The target is a DNA-binding response regulator from an unclassified Synechococcus, possibly just one domain of it.

Target sequence: MELRLESRALNEAVEATAQFFKTQRVVACCGDGLTLACLCLAEPIRRAVVGAATTEDEGFELVLRHKPSLLISTSDLETGYGMNLLRRVKAELPTCQLLIVLVRETQAVVQEAMQAYADAVIFKSSLGTGKGDFVQALQTLSEGGVYLPEEIR

Starting minibinder: MSKKERELLNKAIEELNEIIEKVDDAEEFKKYLGIVKFHVIFAGKVPEEFLDVQIKALEKGIKLDPNDELAKELYRILKRQKKRRDQ

Folding the sequences together gives this model.
């Protein structure tokens, strides 16, 4: 089947994403179930996902159960708060890398994410811009670095 | 939503419906569905219009692979979201 959405840039992003997720075990938490489903079922992310939740408490329970290498969370959750989830995971599983997607996109919230030990911070609004912030964040994580939104750096 | 973003959305919905209609192999279904979902995430917008087609895609995917526990959990989450939308 030929897919009409393919482009060279997106194919390159898929390949870079595949290399990162090849060895990852991911718990994903997102307050919006539709976004959560798209993230968790996207190739090549799907193969790495070991748990998915919409709440802070469910997300934390999945982390305890699966001991993931990466948590991807939004700041807003159906119940609870993504920053609290990050702090709890960092305390219990310090080897787990933390990627947070911020719904409120202010300097103060970025500072809060950094204080919650986020290894990568991206703005929700930047996901659709074609800038490749998600892919750049993954590349930075693979290098052991900390990713911040371009607007803040 | 920009004109470019709306065009991408419409193409994604068209491709999802074609996958749902034409693909009957479980592994191919997951692969093609996953590629479309990656493009949607890379473009960054997941509008409410995707809710119904995503539920249809999950229903078929679960029928093709009844042991896919992640898909079943996501299906339950989306059905709950649809129920809240319809209230």
């Amino acid at each position: 089947m030929e897919l009409r959405l393919e482009s060279r840039a997106l194919n390159e992003a898929v390949e870079a994403t595949a290399q990162f997720f090849k060895t990852q075990r991911v718990v994903a938490c997102c307050g919006d179930g539709l976004t959560l489903a798209c993230l968790c079922l996207a190739e090549p992310i799907r193969r790495a996902v070991v748990g998915a939740a919409t709440t802070e408490d469910e997300g934390f329970e999945l982390v305890l159960r699966h001991k993931p290498s990466l948590l991807i969370s939004t700041s807003d959750l159906e119940t609870g708060y993504g920053m609290n989830l990050l702090r709890r995971v960092k305390a219990e599983l310090p080897t787990c890398q933390l990627l947070i997607v911020l719904v409120r996109e202010t300097q103060a919230v970025v500072q809060e994410a950094m204080q919650a030990y986020a290894d990568a911070v991206i703005f929700k609004s930047s996901l659709g811009t074609g800038k490749g912030d998600f892919v750049q964040a993954l590349q930075t994580l693979s290098e052991g670095g900390v990713y911040l939104p371009e607007e803040i750096r | 939503m920009s004109k470019k973003e709306r065009e991408l959305l419409n193409k994604a919905i068209e491709e999802l419906n074609e996958i749902i209609e034409k693909v009957d192999d479980a592994e191919e279904f997951k692969k093609y569905l996953g590629i479309v979902k990656f493009h949607v995430i890379f473009a960054g917008k997941v509008p409410e219009e995707f809710l119904d087609v995503q539920i249809k895609a999950l229903e078929k995917g679960i029928k093709l692979d009844p042991n896919d526990e992640l898909a079943k959990e996501l299906y339950r989450i989306l059905k709950r979201q649809k129920k809240r939308r319809d209230q």

Nothing here is measured in the lab: all structures and outcomes are computed predictions.

## Design 1: V46A + L70F

The binder's Val46, in a loop, rests against the target's Leu34 and Cys38, while Leu70 in helix 4 meets the target's Val49. V46A + L70F is a predicted regression from the running best, here the starting sequence, and is dropped.

Ala46 keeps the target's Leu34 but no longer reaches Cys38. Phe70 spreads across the target's Cys40, Val49, Gly51 and Ala52. The shorter loop residue may give up useful packing, or the ring may fit awkwardly; the pair does not separate these possibilities.

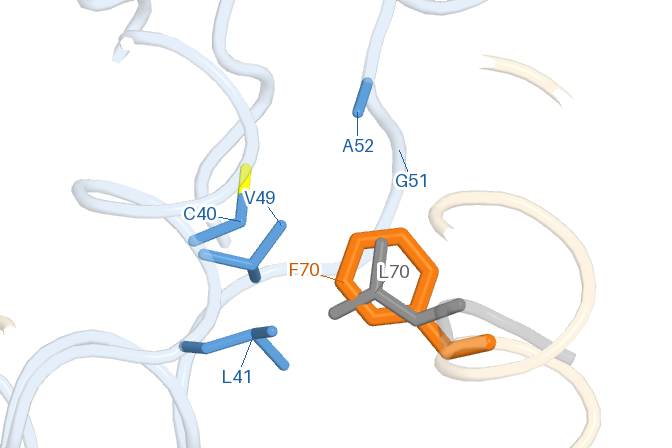
L70F beside the target's Cys40, Val49, Gly51 and Ala52, with the old side chain in gray, the new one in orange and target residues in blue. The close-ups each come from a single predicted structure, whose polar contacts are dashed; a bond that most other predictions lack is treated as absent in the text.

## Design 2: L8R + K30P

Leu8 in binder helix 1 only grazes the target's Leu5. Lys30 in helix 2 lies against the target's Arg46, bringing two positive charges together. The L8R + K30P variant is predicted to bind no differently and is not kept.

Arg8 finds no stable partner. Pro30 still touches the target's Arg46 without the repulsion, but the binder's Asp68 loses its salt bridge to that arginine, so the two effects may cancel.

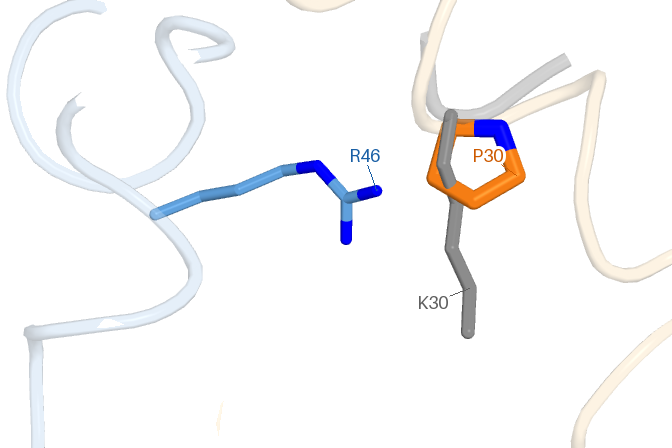
K30P next to the target's Arg46.

## Design 3: Y32W + L70I

Tyr32 in binder helix 2 covers the target's Met1 and Leu3 and hydrogen-bonds to the Met1 backbone. Leu70 contacts the target's Val49. The modelled complex bearing Y32W + L70I is likely no different from the running best, which stays.

Trp32 covers the same two residues without the hydrogen bond, suggesting that the bond is dispensable. Ile70 touches the target's Val49 and Val50, much as one aliphatic side chain would be expected to stand in for another.

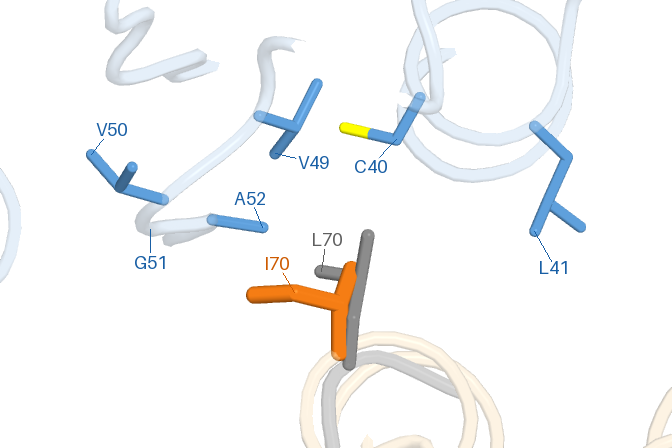
L70I near the target's Val49 and Val50.

## Design 4: F42R + E73R

Phe42 in binder helix 2 sits on the target's Leu10, Ala13 and Val135, whereas Glu73 in helix 4 just brushes its Ala52. The prediction for F42R + E73R is no change from the running best, and neither mutation is retained.

Arg42 gives up the nonpolar contacts and makes a backbone-to-backbone hydrogen bond with the target's Gly128. Arg73 bonds to the backbone of the target's Ala52 and forms a salt bridge with its Glu58. These polar gains may offset the lost packing.

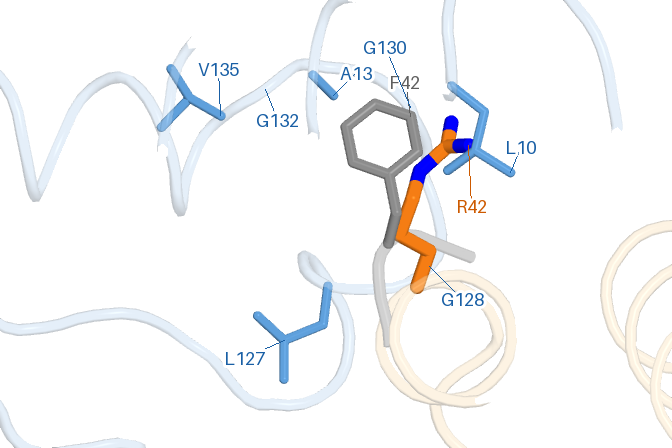
F42R among the target's Leu10, Ala13, Gly128 and Val135.

## Design 5: I35H + L74W

Ile35 in binder helix 2 touches the target's Leu3. Leu74 in helix 4 nestles against the target's helical residues Leu36, Ala37 and Leu41. The I35H + L74W variant is predicted to bind far worse and is discarded.

The binder adopts a different pose, with His35 hydrogen-bonding to the target's Thr35 and Lys124, and Trp74 over by its Leu5. A polar ring at a nonpolar site, an oversized indole against the target helix, or both could make the original fit untenable.

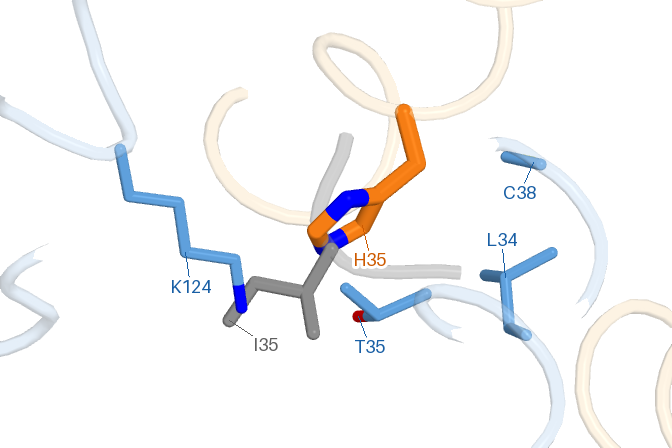
I35H with the target's Leu34, Thr35, Cys38 and Lys124, the old binder laid onto the new pose.

## Design 6: I41Y + V46F

Ile41 in binder helix 2 contacts the target's Cys38 and Leu39, close to where Val46 meets its Leu34 and Cys38. With I41Y + V46F, the computed complex is likely no tighter or looser, so the running best stands.

Tyr41 has the same partners as isoleucine, and Phe46 adds the target's Thr35. There seems to be room for both rings, but filling it this way brings no net benefit.

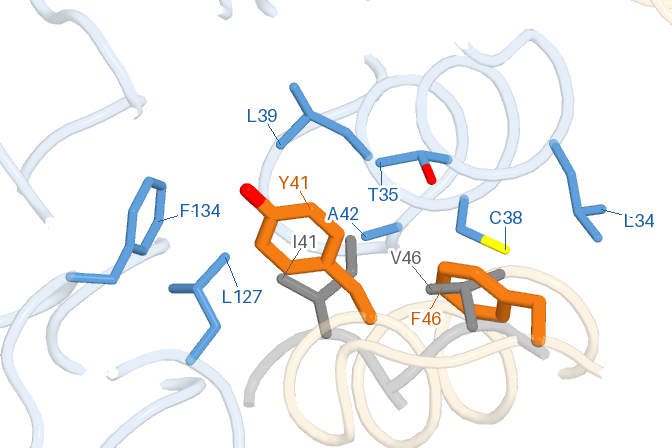
I41Y + V46F around the target's Leu34, Thr35, Cys38 and Leu39.

## Design 7: Y32L + I35L

The binder's Tyr32 and Ile35, a helical turn apart, both touch the target's Leu3, and Tyr32 also lies against and hydrogen-bonds to its Met1. Y32L + I35L is a predicted improvement and becomes the running best.

Leu32 holds on to the target's Met1 and Leu3, while the binder's Glu28 now bonds to the Met1 backbone. Leu35 extends from the target's Leu3 to Val14 and Glu43. Leucine branches farther from the backbone than isoleucine, which plausibly helps it bridge these residues, though the credit belongs to the pair.

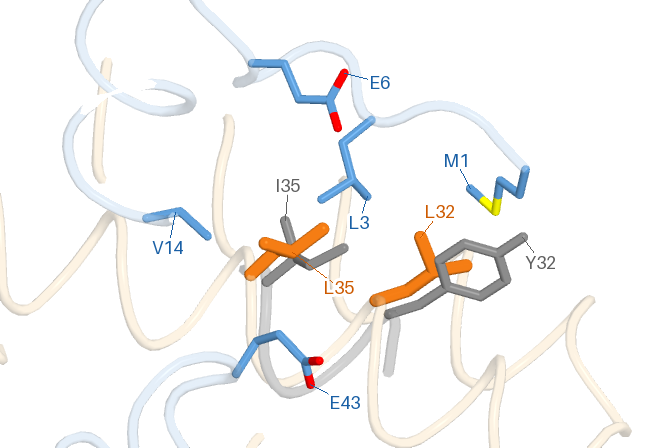
Y32L + I35L with the target's Met1, Leu3, Val14 and Glu43.

## Design 8: F38L + A43L

Phe38 in binder helix 2 has a broad footprint on the target: Leu10, Ala13, Val14, Thr17, Ala42 and Pro44. The binder's Ala43 skims the target's Leu127 and Gly128. For F38L + A43L, the interface is predicted to bind about as before, and the running best is unchanged.

Leu38 keeps only the target's Ala42, and Leu43 makes no lasting contact. A new salt bridge from the binder's Glu27 to the target's Arg47 may help, but the contacts do not really explain why so much packing can go.

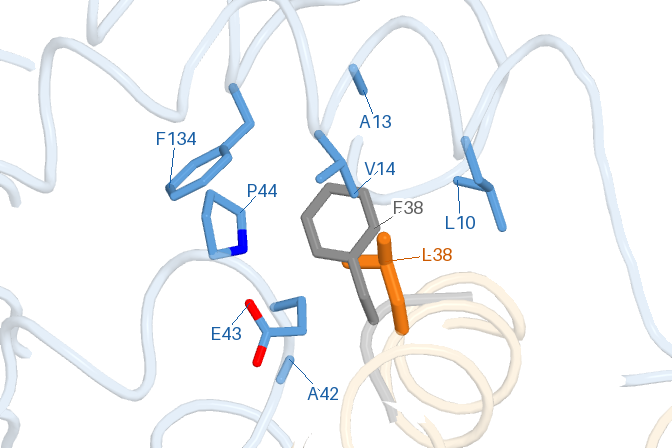
F38L amid the target's Leu10, Ala13, Val14, Ala42 and Pro44.

## Design 9: I41F + A43N

The binder's Ile41 lies against the target's Cys38 and Leu39, and Ala43 sits at the fringe of its Leu127 and Gly128. The modelled complex bearing I41F + A43N is likely tighter than with the running best, and both mutations carry forward.

Phe41 leaves the target's Cys38 and joins its Leu39, Leu127 and Phe134, while Asn43 remains marginal. Reaching this hydrophobic cluster is the likelier source of the gain, although it is not isolated. Tyr41 did not engage the target's Leu127 or Phe134, perhaps because its hydroxyl is costly to bury there.

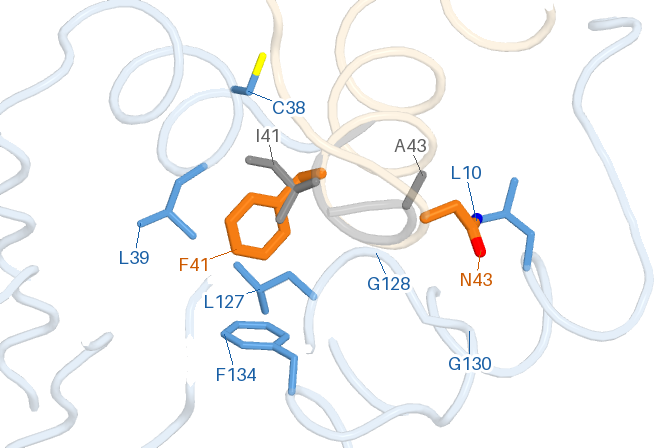
I41F + A43N near the target's Leu39, Leu127, Gly128 and Phe134.

## Design 10: K30L + F41Q

The binder's Lys30 is near the like-charged Arg46 of the target, and Phe41 sits among the target's Leu39, Leu127 and Phe134. K30L + F41Q is predicted to be a large regression and is dropped.

Leu30 leans on the target's Arg46, and the binder's Asp68 regains its salt bridge there. Gln41 loses the hydrophobic cluster and scarcely reaches the target's Cys38. Since Lys30 was replaceable in design 2, the polar amide at 41 is the stronger suspect.

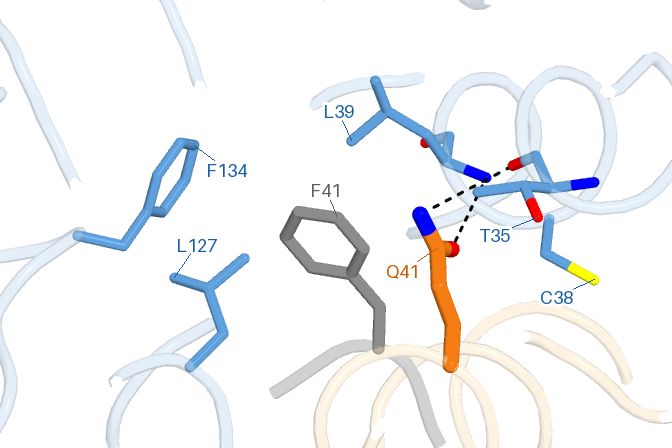
F41Q with the target's Cys38, Leu39, Leu127 and Phe134.

## Design 11: G44V + L78T

Gly44, in the loop after binder helix 2, lightly touches the target's Leu127 and Gly128. Leu78 in helix 4 covers the target's Gly33, Leu34 and Ala37. The G44V + L78T variant is expected to bind much worse and is not kept.

Val44 adds no real contact, Thr78 hardly reaches the target's Gly33 and Ala37, and the binder's Phe41 slips off the target's Phe134. Threonine is probably too short and polar for this flat patch. Valine may also strain a turn that glycine handles easily.

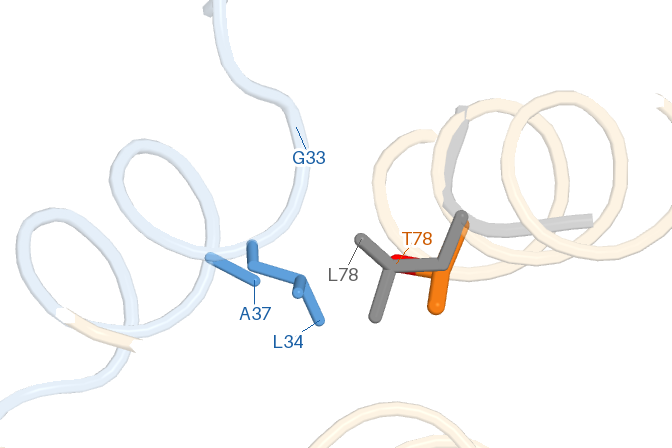
L78T facing the target's Gly33, Leu34 and Ala37.

## Design 12: L51F + Q81P

Leu51 in binder helix 3 touches the target's Leu34. Gln81 in helix 4 hydrogen-bonds to the target's Asp32 and to the backbone of its Gly33 and Leu34. The predicted complex with L51F + Q81P is likely looser, so the running best stays.

Phe51 still meets the target's Leu34, but Pro81 has no steady partner. Proline cannot replace the amide's hydrogen bonds and tends to disrupt helices, making it the more probable cause.

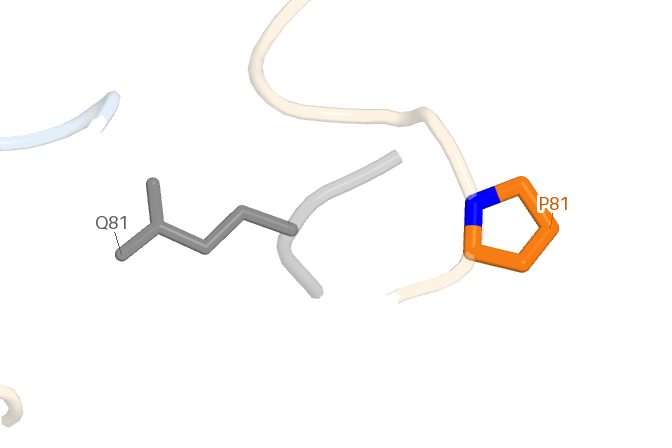
Q81P, with the old binder laid onto the new pose and no target residue close enough to draw.

## Design 13: A12L + L51N

Ala12 in binder helix 1 is only just in reach of the target's Leu5, and Leu51 rests on its Leu34. A12L + L51N gives no predicted change from the running best and is set aside.

Leu12 now lies against the target's Leu5, while the binder's Glu15 loses that contact. Asn51 still touches the target's Leu34, although the binder's Phe50 and Gln54 let go of it. Position 51 appears to tolerate a polar residue, at least in this pairing.

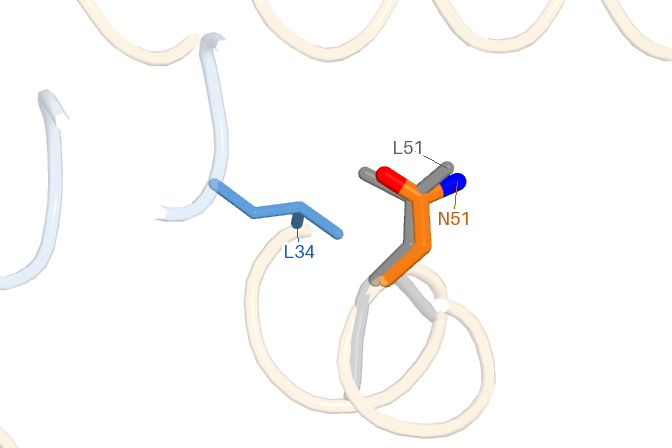
L51N beside the target's Leu34.

## Design 14: P47L + L74W

Pro47, in the loop before binder helix 3, grazes the target's Leu34, while Leu74 fits against its Leu36, Ala37 and Leu41. For P47L + L74W, predicted binding is far worse, and the pair is discarded.

The pose changes, leaving Leu47 on the target's Leu41 and Trp74 without a stable contact. Both designs containing L74W fall sharply and dock differently, which suggests that tryptophan is too bulky here, though it is never tested alone.

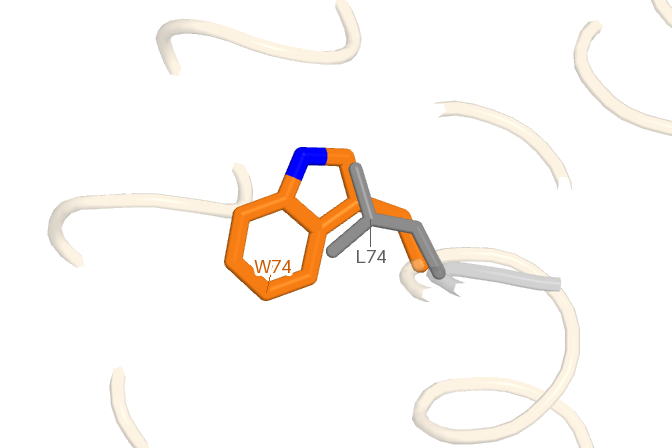
L74W, with the old binder laid onto the new pose and no target residue near enough to show.

## Design 15: E18D + G34S

Glu18 in binder helix 1 touches the target's Met1 and forms a salt bridge with its Arg4. Gly34 in helix 2 shares a backbone hydrogen bond with the target's Glu43. The modelled complex bearing E18D + G34S is likely equivalent to the running best, which is retained.

Asp18 loses both contacts, presumably because it is shorter. Ser34 bonds to the backbone of the target's Glu43 and also touches its Ala42. Either that compensates or the salt bridge contributes little.

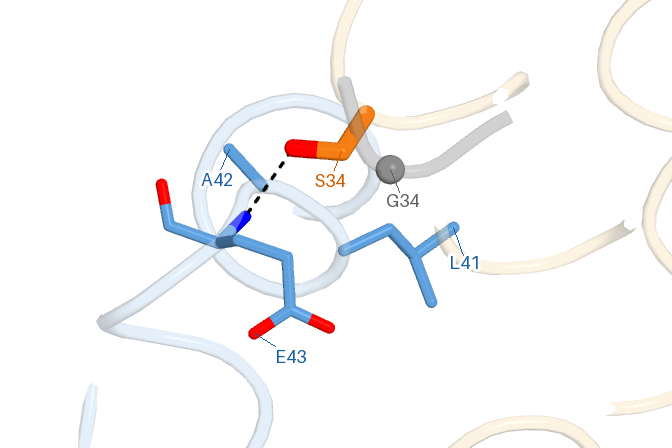
G34S by the target's Leu41, Ala42 and Glu43.

## Design 16: E15A + L51F

Glu15 in binder helix 1 runs along the target's Leu3, Arg4 and Leu5, hydrogen-bonding to the Arg4 backbone. Leu51 contacts the target's Leu34. E15A + L51F is predicted to match the running best and is not carried forward.

Ala15 retains only the target's Leu5, and the binder's Glu18 loses its salt bridge, again hinting that polar links to the target's Arg4 are optional. Phe51 stays on the target's Leu34. Its tolerance here points further toward Q81P as the problem in design 12.

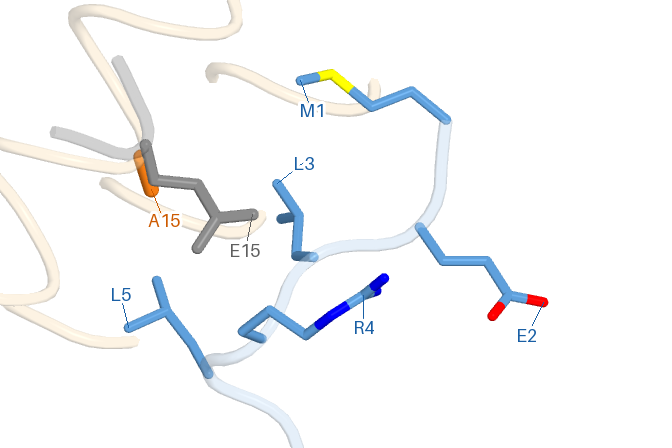
E15A alongside the target's Leu3, Arg4 and Leu5.

## Design 17: K31P + L32D

In binder helix 2, Lys31 lies against the target's Glu43, and Leu32 covers its Met1 and Leu3. The K31P + L32D variant is predicted to bind far worse and is dropped.

The pose shifts. Pro31 only brushes the target's Leu41, while Asp32 abandons its nonpolar partners for that leucine and lands near the target's negatively charged Glu43. Lost packing, charge repulsion and a proline in the helix could all contribute.

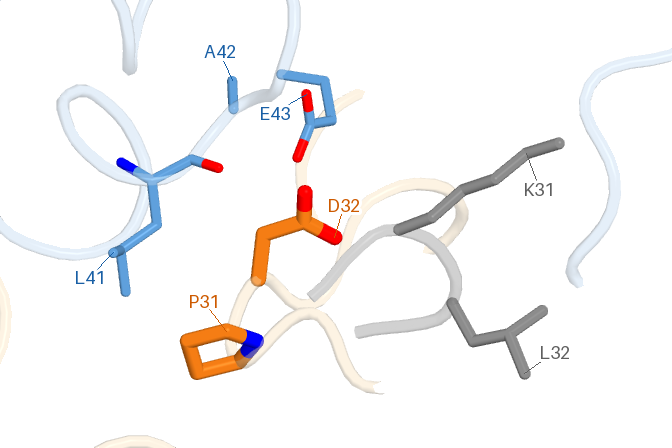
K31P + L32D near the target's Leu41, Ala42 and Glu43, the old binder laid onto the new pose.

## What the predictions favor

The overall best is design 9, which carries Y32L + I35L + I41F + A43N. It has a confidently modelled interface and is predicted to bind better than the start.

Final sequence: MSKKERELLNKAIEELNEIIEKVDDAEEFKKLLGLVKFHVFFNGKVPEEFLDVQIKALEKGIKLDPNDELAKELYRILKRQKKRRDQ

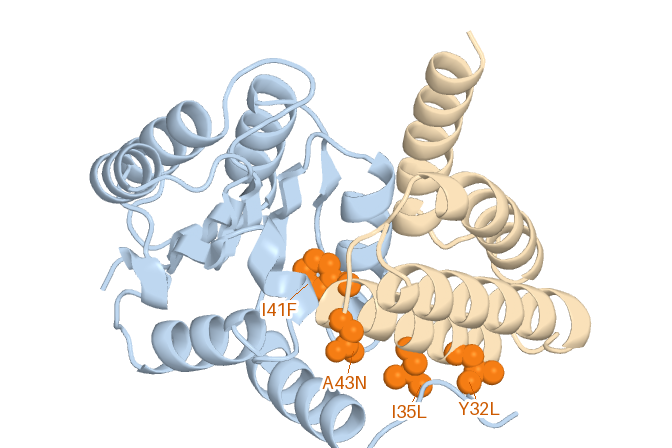
The final complex, with the target in pale blue, the binder in pale orange and side chains that differ from the start as orange spheres.

The predictions favor well-fitted hydrophobic side chains on binder helix 2: leucines at 32 and 35 for the target's Met1, Leu3 and Val14, and phenylalanine at 41 for its Leu39, Leu127 and Phe134. On helix 4, they favor keeping Leu74 and Leu78 against the target helix from Gly33 to Leu41, with Gln81 hydrogen-bonding at its start. Binder positions 15, 18 and 51 look more forgiving, and even Phe38 and Phe42 can be replaced in the pairings tried.

Because every mutation comes with a partner, individual assignments remain inferences. With that caveat, the predictions argue against polar or charged residues at binder positions 32, 35, 41 and 78, tryptophan at 74 and proline at 81.